Researcher: The target is SycD, a bacterial type III secretion chaperone: MNDQNIDQLSGEEMEDMLMEFFGKGGTFKDLKNMSEDAMEAIYSVAYNLYQGGKYEEAQKVFQFLCFYDHFNRKYFLGLGACQQMQKQFESAIEIFTFALVLDEHDPRPMIYIGDCHLAMGDKTKARQSYESAIEWASESSEYDDEKQRAAEMLNNLTDSEESE

The starting binder is a nanobody, numbered sequentially along its chain: EVQLVESGGGLVQPGGSLRLSCAASGRPSSFYAMGWYRQAPGKGRELVAGITSSSPPGGYADSVKGRFTISRDNAKNTLYLQMNSLRPEDTAVYYCAFIELNYDESSGTITIYWGQGTLVTVSS

Co-folded model of the target and the binder:
Amino acid sequence: MNDQNIDQLSGEEMEDMLMEFFGKGGTFKDLKNMSEDAMEAIYSVAYNLYQGGKYEEAQKVFQFLCFYDHFNRKYFLGLGACQQMQKQFESAIEIFTFALVLDEHDPRPMIYIGDCHLAMGDKTKARQSYESAIEWASESSEYDDEKQRAAEMLNNLTDSEESE
Amino acid sequence: EVQLVESGGGLVQPGGSLRLSCAASGRPSSFYAMGWYRQAPGKGRELVAGITSSSPPGGYADSVKGRFTISRDNAKNTLYLQMNSLRPEDTAVYYCAFIELNYDESSGTITIYWGQGTLVTVSS
């Protein structure tokens, strides 16, 4: 693509460049010498595309981020979220499963796996996934909000099954 | 259940190459990830490269990017790590691991299977 220094682009210039680059079939090897600041700017573009409902476009940017920085958990969570919103639940579950190895105490990937099963109508696997998310989380308070959400989802599933 | 057997380790000079293999037996479940970990003397175990069942290409630690390649052969149920341009810092016991989602009523949903490890020594 153009030989512009990514570190010197505004956020809007970055978004325009990435949309043009990926729209023209550019390859990841063309984006060399990436700084941490450039990676964060690209992440912000992907996040904004996701927030704007442009899930296919956001997915391409998250795939680049995952390919370039292979063990950054937030990039994998973003990729899985894009797939989930496009109803590609099985693919999302595989990405979230890989994210489990990137932080042994983070329950979010297993919670999102539960969300995918619930969206597919498998209440049994959803329940088991939320239960496992709580077990996966450390005993520290770091993930209390996430554990509380998982517990609320479990309660909702139990109440729904009893009403049937 | 999955049983993992690693092979391919050995002694190699700096700049050399090795190919590690991890042969899996048993029935793999749905929705798993696979990876290579290593443990150098006096250090903790670290993830080196990982791959999902359906989403190539693999992921790599910064220290091995461009030198190592993870791959799998679904027909042989085997995971590979091609290690090129080896450095003394790559000396470690290398382990393969499979991560399985197991949805039965009596156990936790996440299961990690570990191999026994294969030693890689890079020295002159």

Where does it sit?

Modeller: On a mostly helical surface. CDR1 and CDR2 lie around target E94 and F98, CDR3 reaches from T97 to H117, K125 and S132, and the framework meets loop residues H70 and F71. Every structure and binding outcome here is computed, not measured.

Researcher: Take S54G with L101F. In CDR2, S54 hydrogen-bonds to target E94; in CDR3, L101 packs against target T97, M110 and I113. What is the predicted verdict?

Modeller: Unfavourable; binding goes down, and no reliable pose emerges. Glycine lacks the hydroxyl and phenylalanine may crowd the patch, so either could be responsible.

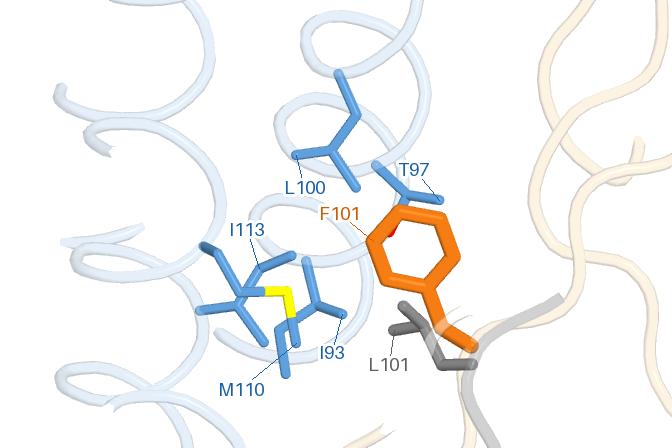
L101F on the earlier pose near target T97, M110 and I113, with the old side chain gray, the new one orange and target residues blue. Throughout, dashed lines are the polar contacts of just the one model drawn; the description keeps to bonds found in a majority of the models.

Researcher: Next, L101R with P57S, in CDR2, where the proline rests on target F67. True or false: they boost predicted affinity.

Modeller: False; it falls sharply, with no trustworthy pose. Both replacements put polar groups against nonpolar surface, a plausible cost.

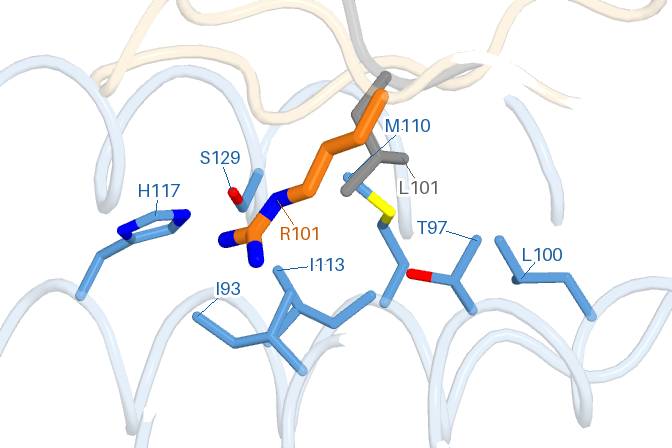
L101R on the earlier pose, beside target T97, M110 and I113.

Researcher: CDR3's D104 hydrogen-bonds to target Q128 through its backbone. Which way would D104E move binding?

Modeller: Predicted binding stays put. The glutamate makes no lasting contact, so that bond seems dispensable. We keep the starting design as the reference.

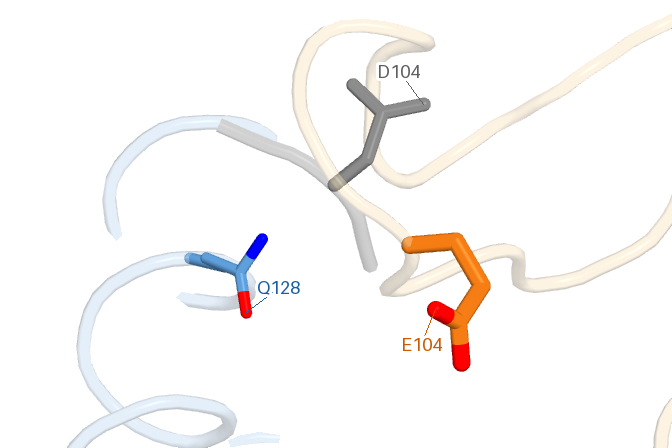
D104E beside target Q128.

Researcher: Consider F31W, S54T, Y103V and E105D. CDR1's F31 packs against target E90 and I93, and S54 bonds to E94. In CDR3, Y103 hydrogen-bonds to target H117 and S129 and lies against K125 and Q128, while E105 grazes Q128. Would this mutant beat the reference?

Modeller: Probably not; it is predicted to fall far short, and its placement is uncertain. Valine cannot make tyrosine's side-chain hydrogen bonds, but the other replacements may contribute too.

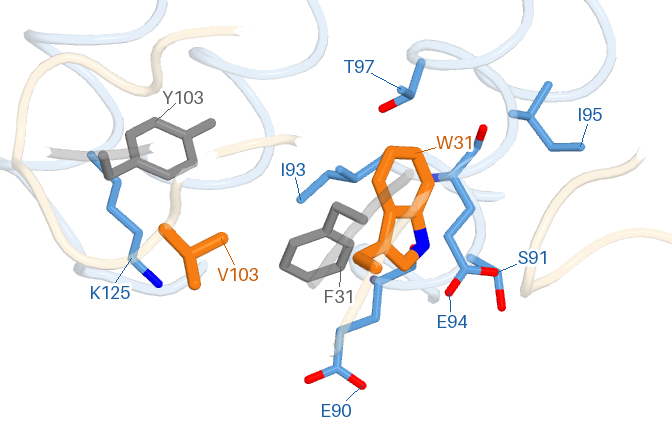
Y103V and F31W on the earlier pose, with target E90, I93 and K125.

Researcher: Is Y103R alone, at that H117 and S129 contact, worse at binding than the reference?

Modeller: Yes, far worse in the prediction, with no dependable pose. A positive charge beside target K125 and H117 is probably unwelcome.

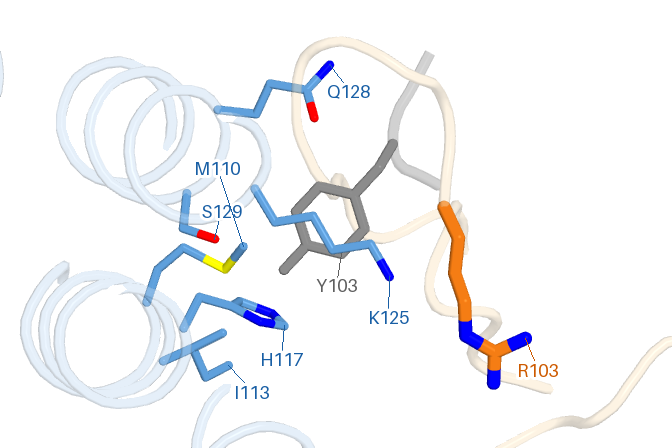
Y103R on the earlier pose, near target H117, K125 and S129.

Researcher: CDR3's G108 only brushes target S132. Would binding be better or worse after G108A?

Modeller: Better, by the prediction. Alanine packs against target M110 and its backbone bonds to S132, while binder T109 loses a bond to that serine. CDR2 also gains contacts with target E94 and I95. The methyl probably fills a small gap and steadies the loop. This becomes the reference.

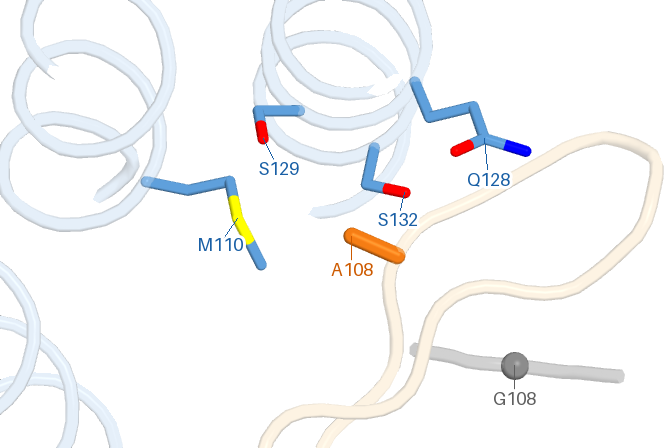
G108A near target M110 and S132, with the old binder laid onto the new pose.

Researcher: What verdict for S54R with S107R? S54 now bonds to target E94 through both side chain and backbone; CDR3's S107 skims target Q128 and S132.

Modeller: Favourable; predicted binding goes up. R54 keeps the backbone bond, forms a salt bridge with target E94 and packs against E90 and S91. R107 bridges to target E131 and E135. Framework contacts around target H70 rearrange. Matching two acidic patches likely helps, though neither arginine is tested alone. Both carry forward.

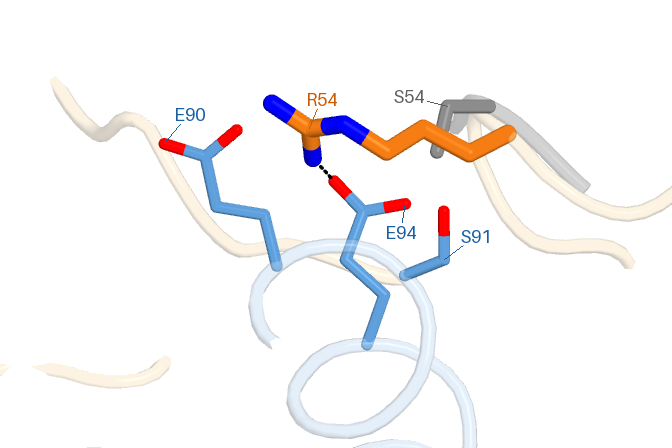
S54R beside target E90, S91 and E94.

Researcher: CDR1's Y32 scarcely meets target E94, and CDR2's T52 packs against E94 and I95. True or false: Y32L with T52I raises predicted affinity.

Modeller: False; it goes down. L32 packs against target E94 and T97, and I52 adds F76 and F98, but binder F31 loses its hold on E90, I93 and E94. That loss may outweigh the gains.

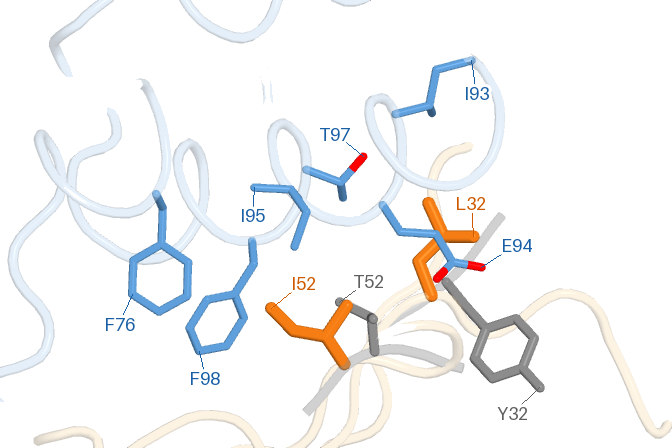
T52I and Y32L among target F76, E94, I95, T97 and F98.

Researcher: CDR3's I99 sits against target V101. Which direction for I99Y?

Modeller: Steeply downward, as modelled. Tyrosine still touches V101, but binder F31 and S53 each lose a contact with target E94, and framework L47 leaves F98. The larger ring may push the binder out of position.

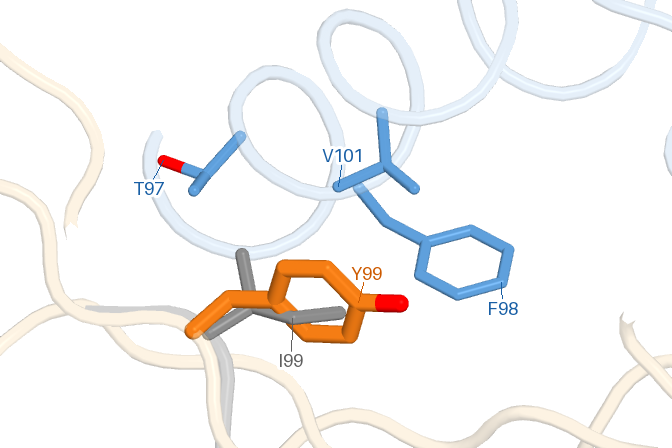
I99Y near target T97, F98 and V101.

Researcher: Take P57I, Y103E, E105G and S106P. P57 rests on target F67, Y103 bonds to H117 and S129, E105's backbone bonds to Q128, and CDR3's S106 grazes Q128 and E131. Would this beat the reference?

Modeller: Most likely, yes, on the prediction. I57 packs against target Q63, L79 and I95. E103 keeps a bond to H117 and forms a salt bridge with K125, the opposite charge pairing to Y103R. G105 retains the backbone bond, and P106 stays peripheral. New packing and charge matching could both help, but the credit cannot be divided. This is the new reference.

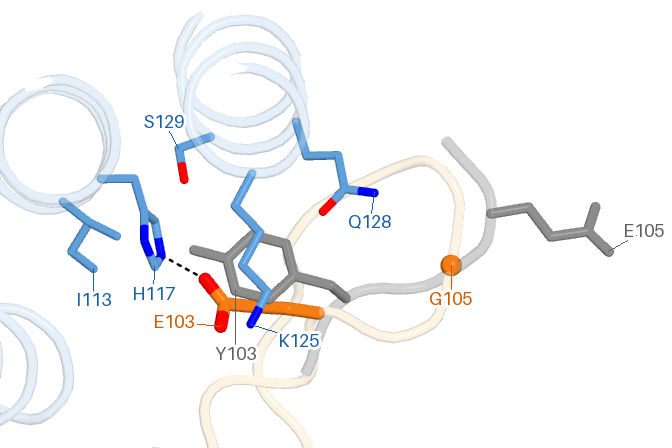
Y103E and E105G near target H117, K125 and Q128.

Researcher: Now G50I, S53K, L101E and P106I. In CDR2, G50 lightly touches target F71 and F98, and S53 bonds to E94. L101 packs against target T97 and I113, and P106 skims Q128 and E131. Is this mutant worse?

Modeller: Yes, predicted to be much worse, without a credible pose. Burying glutamate against I113 could be costly. Every mutant replacing L101 so far fares poorly, though each carries other changes.

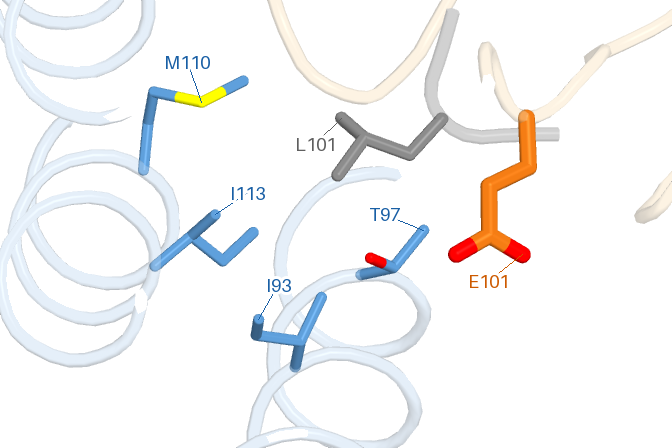
L101E near target T97, M110 and I113.

Researcher: CDR1's A33 packs against target F98, and E103 pairs with H117 and K125. Better or worse after A33V with E103Y?

Modeller: Neither; predicted binding is similar. Valine adds target T97 as binder L101 loses it, and tyrosine trades the salt bridge for bonds to S129 and Q128. Position 103 apparently accepts either residue. The reference stands.

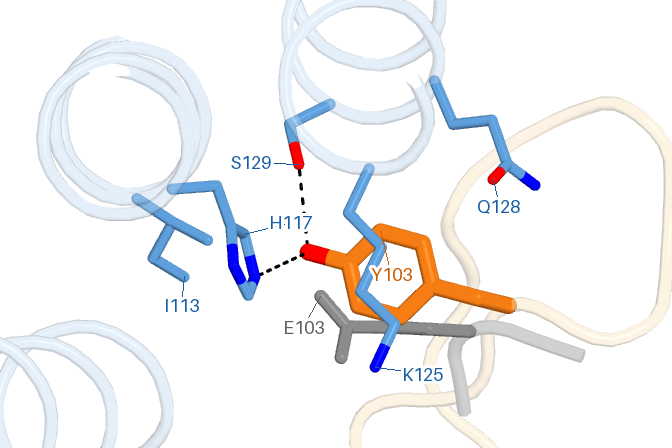
E103Y beside target H117, K125, Q128 and S129.

Researcher: What verdict for Y32L by itself, given that tyrosine's faint contact with target E94?

Modeller: Unfavourable; computed binding drops. Leucine again reaches E94 and T97, and binder F31 again loses its packing. This suggests Y32 matters by holding its neighbour in place.

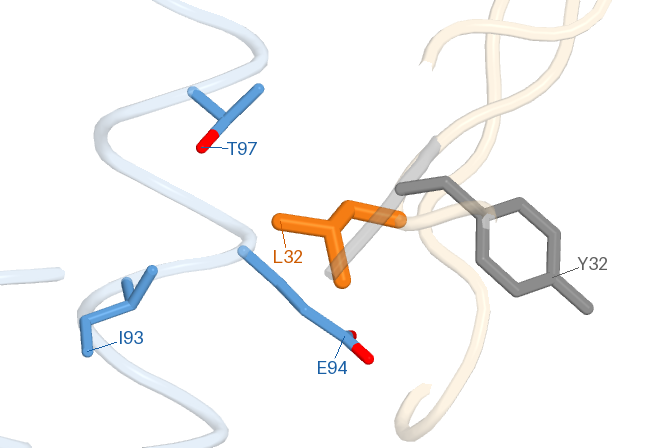
Y32L near target I93, E94 and T97.

Researcher: Pair that same replacement with G58T, where the CDR2 glycine just brushes target C66, F67 and F76. True or false: predicted affinity rises.

Modeller: False; it drops heavily. L32 and F31 behave as before, and T58 only grazes F67. The contacts don't explain the extra loss; perhaps the loop needs glycine's flexibility.

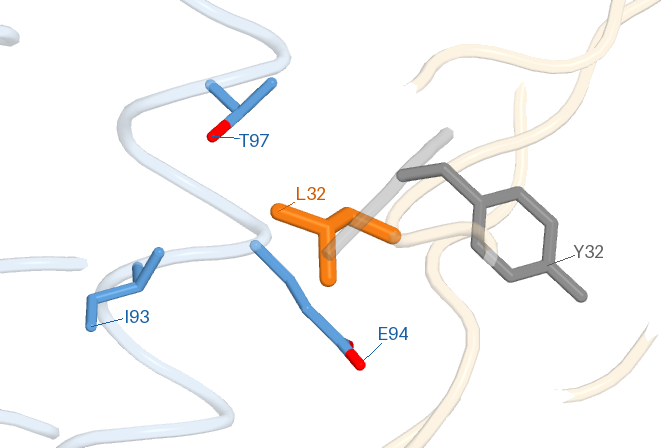
Y32L in this double mutant, with target I93, E94 and T97.

Researcher: Consider F31L, G59A, G105I and I110L. F31 packs against target E90, I93 and E94, and CDR2's G59 skims C66, F71 and F76. G105's backbone bonds to Q128, and CDR3's I110 lies against target L100 and W136. Which way does binding move?

Modeller: Far downward, in the prediction. L31 makes no stable contact, and L110 keeps target L100 but exchanges W136 for V101 and E104. A59 gains H70 and F98, I105 keeps the backbone bond, and binder E103 loses its salt bridge. The lost aromatic packing is a likely cause, though nothing isolates it.

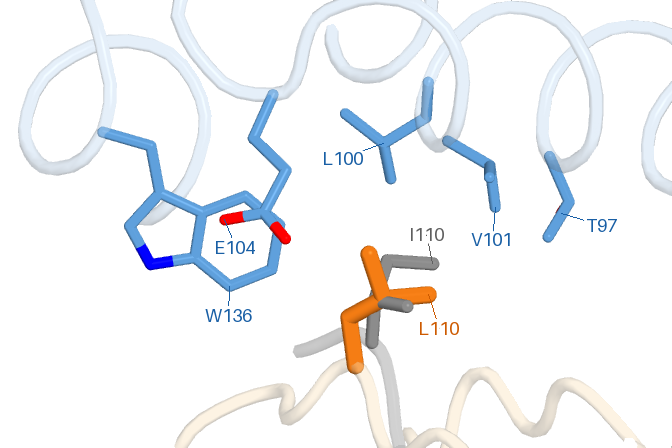
I110L among target L100, V101, E104 and W136.

Researcher: Which design is best overall?

Modeller: The one carrying S54R, P57I, Y103E, E105G, S106P, S107R and G108A, predicted to bind far better than the start, with a confidently modelled interface: EVQLVESGGGLVQPGGSLRLSCAASGRPSSFYAMGWYRQAPGKGRELVAGITSRSPIGGYADSVKGRFTISRDNAKNTLYLQMNSLRPEDTAVYYCAFIELNEDGPRATITIYWGQGTLVTVSS

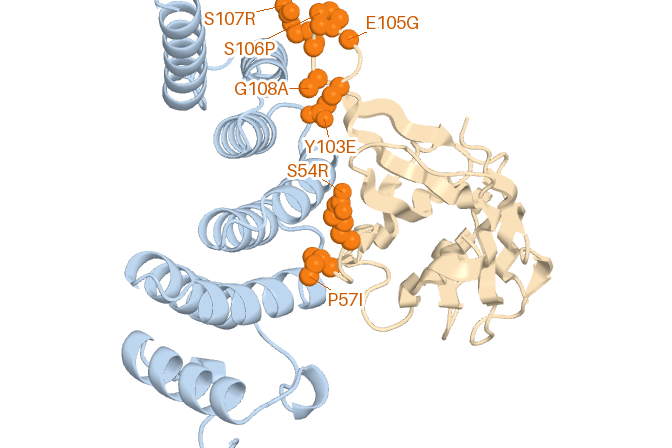
The final complex, target pale blue and binder pale orange, with side chains that differ from the start as orange spheres.

Researcher: What does this target want from a binder?

Modeller: The predictions favour nonpolar side chains of fitting size along the helices: binder F31 on target I93, I57 on L79 and I95, I99 on V101, L101 on T97 and I113, A108 on M110, and I110 on L100 and W136. Around these, they favour matched charges: binder R54 for target E90 and E94, R107 for E131 and E135, and glutamate or tyrosine at 103 for H117 and K125. Binder S53 adds hydrogen bonds to E94, and the framework covers H70 and F71.

They argue against arginine at binder position 103, tyrosine at 99 and leucine at 32, and less certainly against charge at 101 or threonine at 58. New contacts seem a poor trade when they dislodge F31.